# Seven Helices' Worth of Questions: Nanobody Swaps Against an AraC Family Regulator

The target is an AraC family transcriptional regulator from Pseudomonas sp. v388, shown here as what may be one domain of it.

Target sequence: MMNSITRPLSISQVAQGCSLSRSHFSRAFKKNTGYSPQDWFLHAKIERSKQLLESGMPITQVSLECGFADQSHFTRTFTRKTGQSPMAWRRAQIRD

Starting nanobody, numbered, like the target, sequentially along the chain shown: DVQLVESGGGLVQAGGSLRLSCAASGFTSKYDWMYWGRQAPGKGREWVSGISSSGRRKAYASSVKGRFTISRDNAKNTLYLQMNNLKPEDTALYYCVKEVYYDDPATGEPMAKGYWGQGTQVTVSS

In silico complex, binder last:
Amino acid sequence: MMNSITRPLSISQVAQGCSLSRSHFSRAFKKNTGYSPQDWFLHAKIERSKQLLESGMPITQVSLECGFADQSHFTRTFTRKTGQSPMAWRRAQIRD
Amino acid sequence: DVQLVESGGGLVQAGGSLRLSCAASGFTSKYDWMYWGRQAPGKGREWVSGISSSGRRKAYASSVKGRFTISRDNAKNTLYLQMNNLKPEDTALYYCVKEVYYDDPATGEPMAKGYWGQGTQVTVSS
Repeated sequence: MMNSITRPLSISQVAQGCSLSRSHFSRAFKKNTGYSPQDWFLHAKIERSKQLLESGMPITQVSLECGFADQSHFTRTFTRKTGQSPMAWRRAQIRD
Repeated sequence: DVQLVESGGGLVQAGGSLRLSCAASGFTSKYDWMYWGRQAPGKGREWVSGISSSGRRKAYASSVKGRFTISRDNAKNTLYLQMNNLKPEDTALYYCVKEVYYDDPATGEPMAKGYWGQGTQVTVSS
């Protein structure tokens, strides 16, 4: 438990918490976990996007599959979090 | 000028097979993945399968994995999709796709844009 790296189906768990107001949910989540739900969810989205990029899914589809509103937001966020654009990441991880 | 022309669609009974082709011209995709998408009536576009420039890496949507096989012949600039054990839910317009990468002129961000062929209709009867 202390070092549990449970791969979450946590996108669905975060969505299940939406019965509360967003402010109340955020405060409770952060109090219990140390992270805002938005930060946690964003990290999960980026990790999933890495796996999909490595599998060869089109960048336009990866952004949609991971729930980003548009490709521009996906690209900025991915680059900020990883240091590379989604295309550069895929090229660096996949030697072809 | 990129051109993508799909062929090989048709009407087939459930359990049957078809092989789709996509002839590409006008741009050499040295480092680019190519892929197949499909669009069923009343639905959005769905990614089906992708293949790396060398053909060594292949990927499939979970709905088609084990039934569809993507391949390419780089000497002919042609992409293929072998579809086996077809199901009625595979009924769709199938199109090949090339992603082109560019920097957004307004923000400088690296972006992707897909170019789509006309498509070839696949209809699977029960």

Every structure and every outcome below is computed; no binding measurement supports any of them, so read them as predictions.

## Y35R, S52T, Y101V, E109R

Problem: The starting nanobody has no pose the model trusts, so what its residues touch is unknown. This candidate swaps Y35 in CDR1 for a positive charge, lengthens S52 in CDR2 slightly, and in CDR3 trims Y101 to valine and reverses the charge of E109. Does the mix help?

Solution: Predicted affinity decreases, and the working design stays as it was. The new pose is no more reliable, so the contacts can't say which swap is responsible.

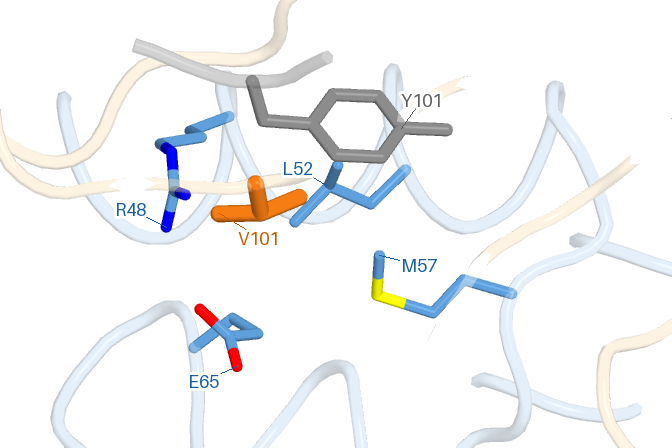
Y101V, with the old side chain gray, the new one orange and the target's R48, L52, M57 and E65 blue; the old binder is laid onto the new pose. The close-ups each come from a single predicted structure, whose polar contacts are dashed; only those that persist from model to model count as bonds in the text.

## Y35W, S52G, R57N, Y101R

Problem: Starting again from the same design, Y35 becomes a larger aromatic, S52 loses its side chain, R57 in CDR2 loses its charge and Y101 gains one. Is this a better balance?

Solution: This combination is expected to hurt. There is still no dependable pose before or after, so the cause stays open.

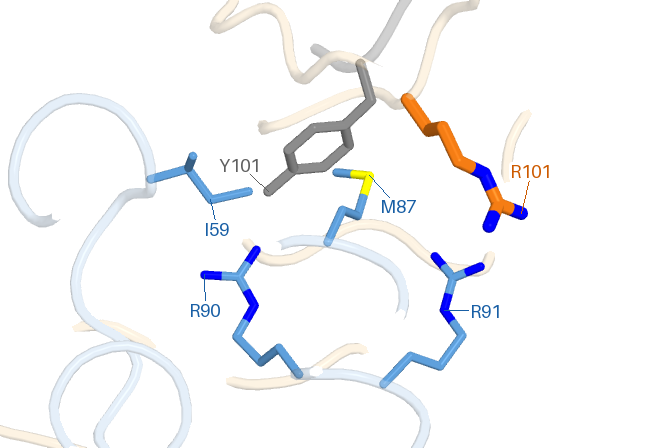
Y101R beside the target's I59, M87, R90 and R91.

## Y31L, W33V, Y101R, P110Q

Problem: Two CDR1 aromatics, Y31 and W33, give way to smaller aliphatic side chains, while CDR3 takes a charge at Y101R and a polar amide at P110Q. Can the binder spare those rings?

Solution: The set is predicted to be deleterious, and the working design is unchanged. Fewer aromatic rings may mean less surface to pack with, but no trusted contacts confirm it.

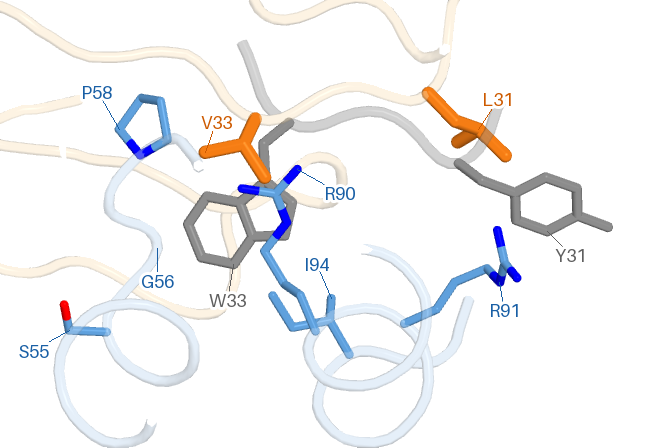
W33V and Y31L near the target's S55, G56, P58, R90, R91 and I94.

## K30R, A106S, E109S, G114D

Problem: K30R keeps its positive charge in CDR1. In CDR3, A106S adds a hydroxyl, E109S removes a negative charge and G114D introduces one. What do these modest changes do?

Solution: Predicted affinity increases, and all four swaps carry forward. The model now offers a pose it trusts: D114 hydrogen-bonds to the target's T60 and S109 lightly meets T75, while R30 and S106 hold nothing steadily. D114 gives a polar partner to T60 that glycine has no side chain to supply, which may help, though the four swaps aren't separated.

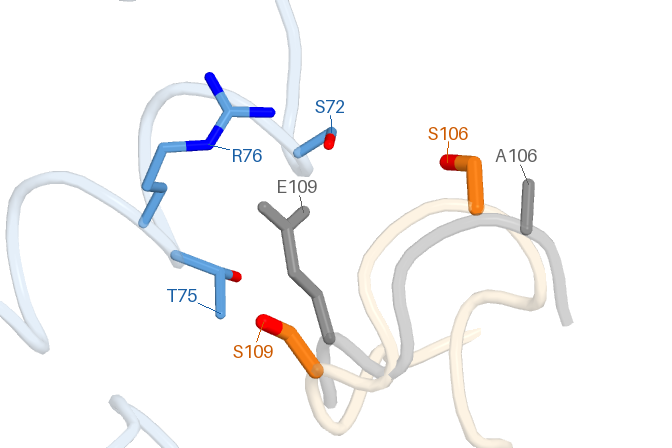
E109S and A106S near the target's S72, T75 and R76.

## W33Y, S54D, P110V, M111N

Problem: In the working design, W33 packs against the target's G56 and R90, and S54 in CDR2 hydrogen-bonds to D96 through both backbone and side chain. In CDR3, P110 rests on S85 and M87, and M111 on Q71 and S72. Can all four be replaced at once?

Solution: Predicted affinity drops sharply, and the trusted pose is gone. The swaps stay behind. One likely contributor is S54D, which would set a negative charge near the target's negative D96, but the bundle hides each swap's share.

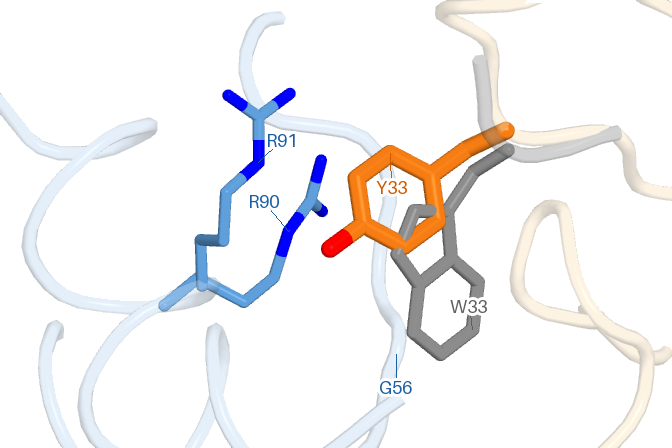
W33Y with the target's G56, R90 and R91, the variant laid onto the earlier design's pose.

## M111G

Problem: M111, in CDR3, packs on Q71 and S72 of a target helix. What happens if that side chain alone is removed?

Solution: This single swap is predicted to be strongly deleterious, and no reliable pose remains. The working design keeps M111. Glycine has no side chain to fill the space, so the lost packing is the probable reason.

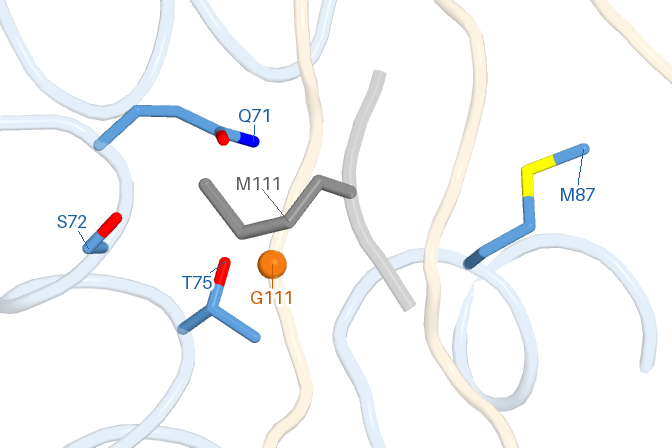
M111G near the target's Q71, S72, T75 and M87.

## S53G, Y101F

Problem: S53 in CDR2 reaches the target's D96 with hydrogen bonds from its backbone and its side chain. Y101 in CDR3 packs on M87 and hydrogen-bonds to R90. Does the binder need both hydroxyls?

Solution: The pair is predicted to be neutral, so the working design doesn't change. G53 keeps the backbone bond to D96, and F101 packs on I59 and M87 without the bond to R90. Added packing may offset the lost polar contacts.

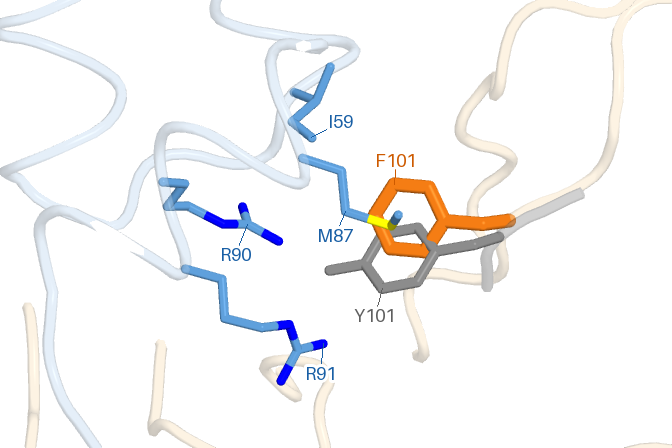
Y101F beside the target's I59, M87, R90 and R91.

## Y31S, R57H

Problem: Y31 in CDR1 only grazes the target's R91. R57 in CDR2 packs on I94 and hydrogen-bonds to the backbone of E54. Would a small polar residue and a histidine serve better?

Solution: Predicted affinity increases, and both swaps join the working design. S31 has no lasting contact, while H57 packs on I94 and D96 and hydrogen-bonds to the backbone of R95. Histidine's flat, polar ring plausibly suits this mixed patch, though Y31S could also contribute.

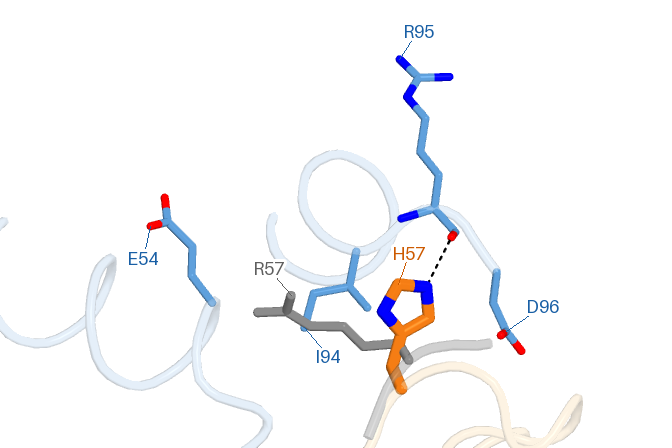
R57H with the target's E54, I94, R95 and D96.

## Y35F, S52G, S54Y, S109A

Problem: Y35 packs on the target's M57 and P58 and hydrogen-bonds to R90 and to the backbone of G56. S52 packs on and hydrogen-bonds to D96, S54 bonds to D96 twice over, and S109 lightly touches T75. Can these hydroxyls go?

Solution: The candidate is expected to bind less well and is set aside. F35 keeps its packing but loses both hydrogen bonds, G52 touches nothing steadily, and Y54 only brushes D96. A109 is much as S109 was. Lost polar contacts are a likely cause, shared among several positions.

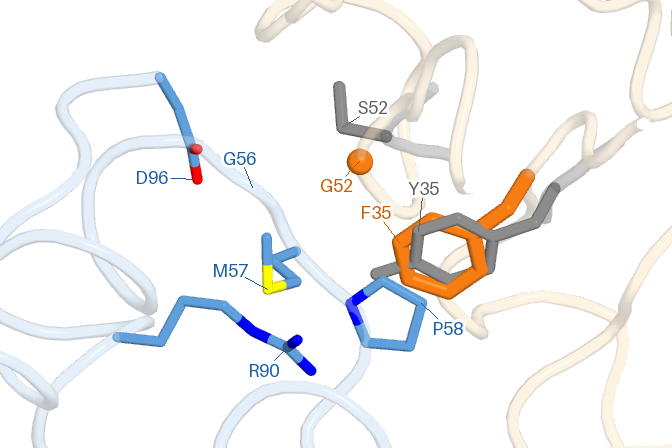
Y35F and S52G near the target's G56, M57, P58, R90 and D96.

## P110V

Problem: P110 in CDR3 packs on the target's S85 and M87. Can valine, also nonpolar but without proline's ring, do the job by itself?

Solution: Predicted affinity increases greatly, and P110V carries forward. V110 packs on the same two residues, so the difference appears next door: T107 now packs on S72, and S109 packs on and hydrogen-bonds to T79. S53 gives up its side-chain bond to D96. Valine may let CDR3 settle more favorably, since proline restricts the backbone.

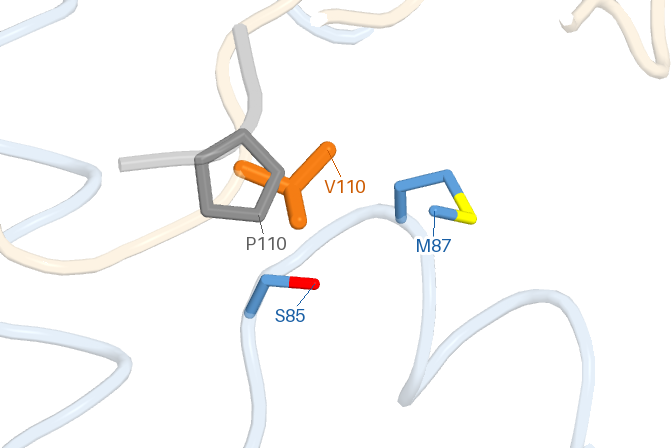
P110V against the target's S85 and M87.

## Y35F, S109I

Problem: Y35 still pairs its packing on M57 and P58 with hydrogen bonds to R90 and the backbone of G56. S109 now packs on and bonds to T79. Could greasier side chains replace both?

Solution: Predicted affinity decreases, and neither swap is kept. F35 packs only on P58, and I109 packs on R76 and T79 without a hydrogen bond. T107 and V110 lose their packing too. Neither new side chain can hydrogen-bond, which probably matters, but the two effects are not separated.

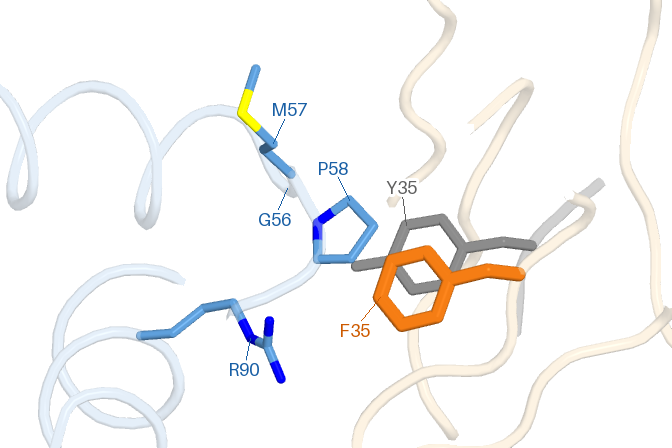
Y35F near the target's G56, M57, P58 and R90.

## R56P, Y101F

Problem: R56 in CDR2 has only slight contact with the target's R95 and D96, while Y101 packs on M87 and hydrogen-bonds to R90. Is either one expendable here?

Solution: The pair is predicted to be severely deleterious, so the working design stands. F101 again packs on I59 and M87, and D32 gains a salt bridge with R90. But S53 loses its backbone bond to D96, S52 its packing there, and S109 its bond to T79. Because Y101F looked neutral in an earlier pairing, R56P is a suspect: proline may disturb CDR2.

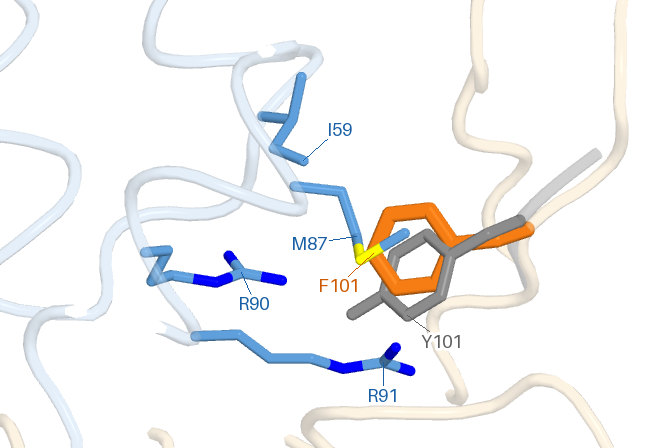
Y101F beside the target's I59, M87, R90 and R91.

## S109G, D114G

Problem: Two CDR3 residues hydrogen-bond to target threonines, S109 to T79 (where it also packs) and D114 to T60. What if both become glycine?

Solution: Predicted affinity falls steeply, and both residues stay. G109 has no steady contact and G114 just grazes T60. E99 picks up new contacts with P58 and the backbone of T60, evidently not enough to compensate. Losing two polar side chains is the simplest explanation, with no way to divide the blame.

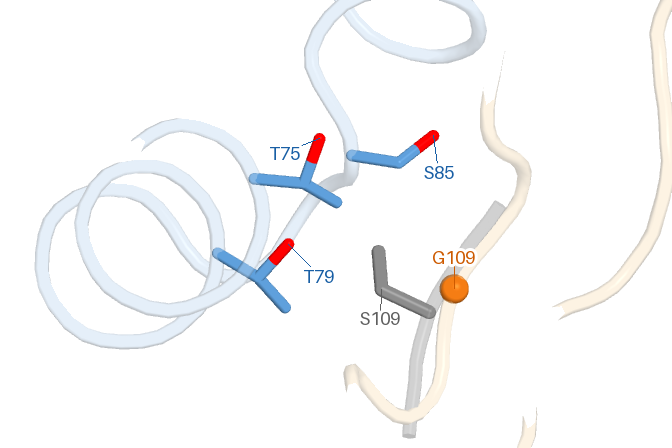
S109G near the target's T75, T79 and S85.

## D32Y, Y35M

Problem: In CDR1, D32 forms a salt bridge with the target's R91, beside Y35 with its packing and hydrogen bonds. Can a ring replace the charge, and a flexible nonpolar chain replace the ring?

Solution: The change is expected to hurt badly and is not adopted. Y32 packs on R91 but cannot form a salt bridge, and M35 keeps only its packing on P58. Lost charge pairing and hydrogen bonding both fit the result.

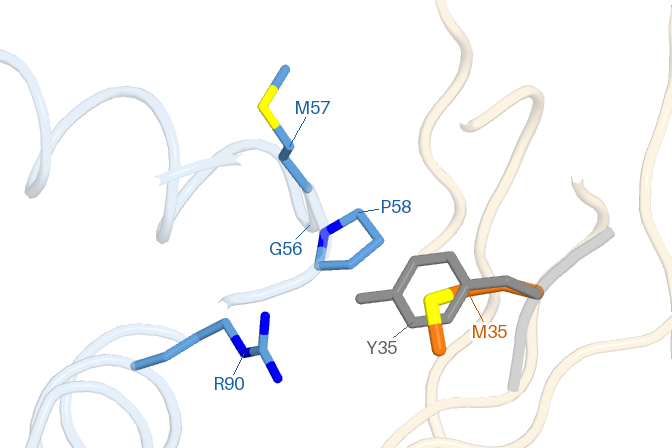
Y35M near the target's G56, M57, P58 and R90.

## M111D

Problem: M111 now packs on the target's Q71, S72 and T75. Those neighbors are polar, so would a charged side chain suit them?

Solution: This lone swap is predicted to be highly deleterious, and the pose is no longer reliable. M111 remains. Aspartate is shorter and charged, a poor stand-in for methionine's long nonpolar packing.

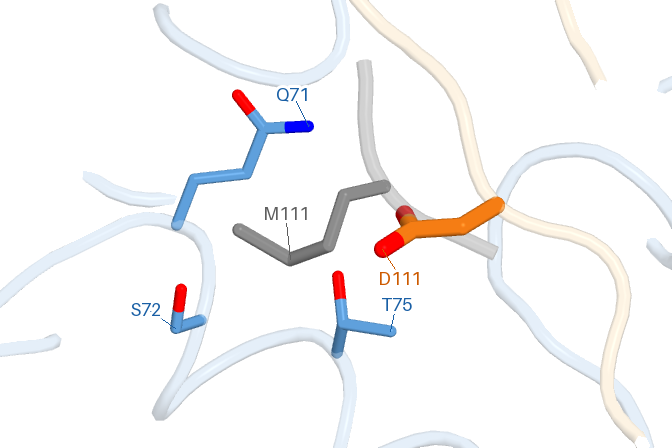
M111D near the target's Q71, S72 and T75.

## Y35L, H57Y, A59Y, M111R

Problem: Four contact residues change together: Y35, with its packing and hydrogen bonds; H57, packed on I94 and D96; A59 in CDR2, packed on G56; and M111, packed on Q71, S72 and T75. Does the interface tolerate it?

Solution: Predicted affinity collapses along with the trusted pose, and the working design is retained. M111R alone might account for much of this, given how other swaps there fare, but the bundle can't prove it.

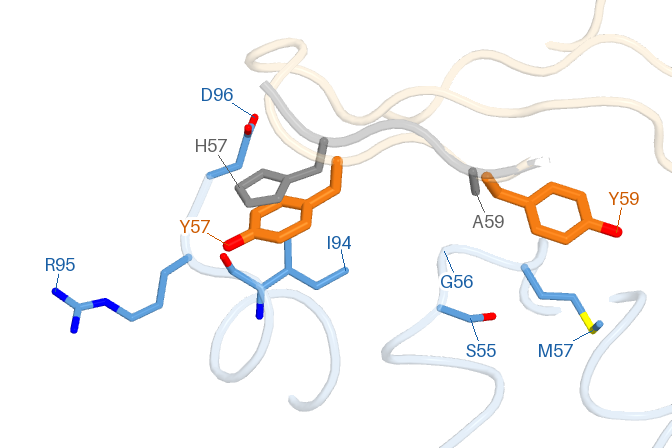
H57Y and A59Y with the target's S55, G56, M57, I94, R95 and D96, the variant laid onto the earlier design's pose.

## A112F

Problem: A112 in CDR3 packs on the target's I59, and its backbone hydrogen-bonds to Q71. Would a large aromatic gain more packing?

Solution: On its own, the swap is predicted to be very harmful, and A112 stays. F112 packs on I59 and Q71, but the backbone bond is lost. So are Y101's bond to R90, T107's packing on S72 and S109's bond to T79. The bulky ring probably displaces its neighbors.

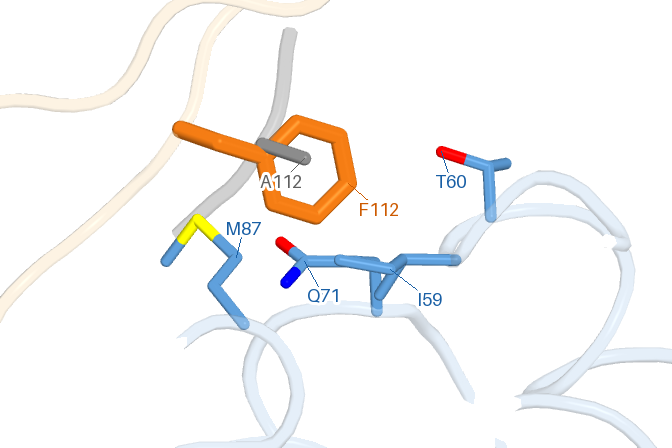
A112F near the target's I59, T60, Q71 and M87.

## The design that results

The best design is the one reached with P110V. It also carries K30R, Y31S, R57H, A106S, E109S and G114D, and its predicted affinity is far higher than the starting nanobody's.

Final nanobody sequence: DVQLVESGGGLVQAGGSLRLSCAASGFTSRSDWMYWGRQAPGKGREWVSGISSSGRHKAYASSVKGRFTISRDNAKNTLYLQMNNLKPEDTALYYCVKEVYYDDPSTGSVMAKDYWGQGTQVTVSS

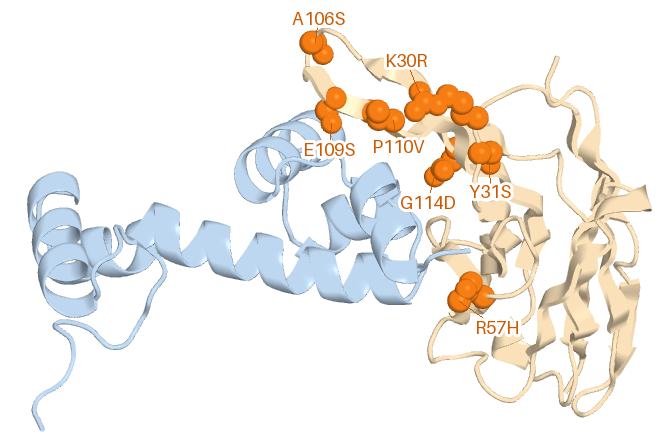
The whole final complex, target pale blue and binder pale orange, with the side chains that differ from the start as orange spheres.

## What this target wants from a binder

The clearest lessons come from single swaps in CDR3. The predictions favor a long, nonpolar side chain at M111, against the target's Q71, S72 and T75; glycine and aspartate each fail there alone. They favor valine over proline at 110, beside S85 and M87, and a small residue at A112, where phenylalanine costs neighboring contacts.

In CDR1, Y35 looks valuable for joining a ring to a hydroxyl, near M57, P58, R90 and the backbone of G56. Every replacement tried ranks lower, though always alongside other swaps. D32 offers a negative charge to R91, and W33 a broad aromatic surface to G56, R90 and I94; the evidence for keeping both is likewise bundled.

In CDR2, small polar serines at 52, 53 and 54 suit D96, and added negative charge there seems unwise. S53 may have some slack, since S53G was neutral beside Y101F. Histidine at 57 fits I94 and D96. At the other end, S109 and D114 supply polar contacts to T79 and T60, and removing both is predicted to be costly. Y101 is less settled: phenylalanine is neutral in one pairing and harmful in another.

Overall, the predictions favor nonpolar packing from CDR3, polar and negatively charged partners for the target's threonines and arginines, and caution with bulk, proline or several simultaneous changes at contact positions.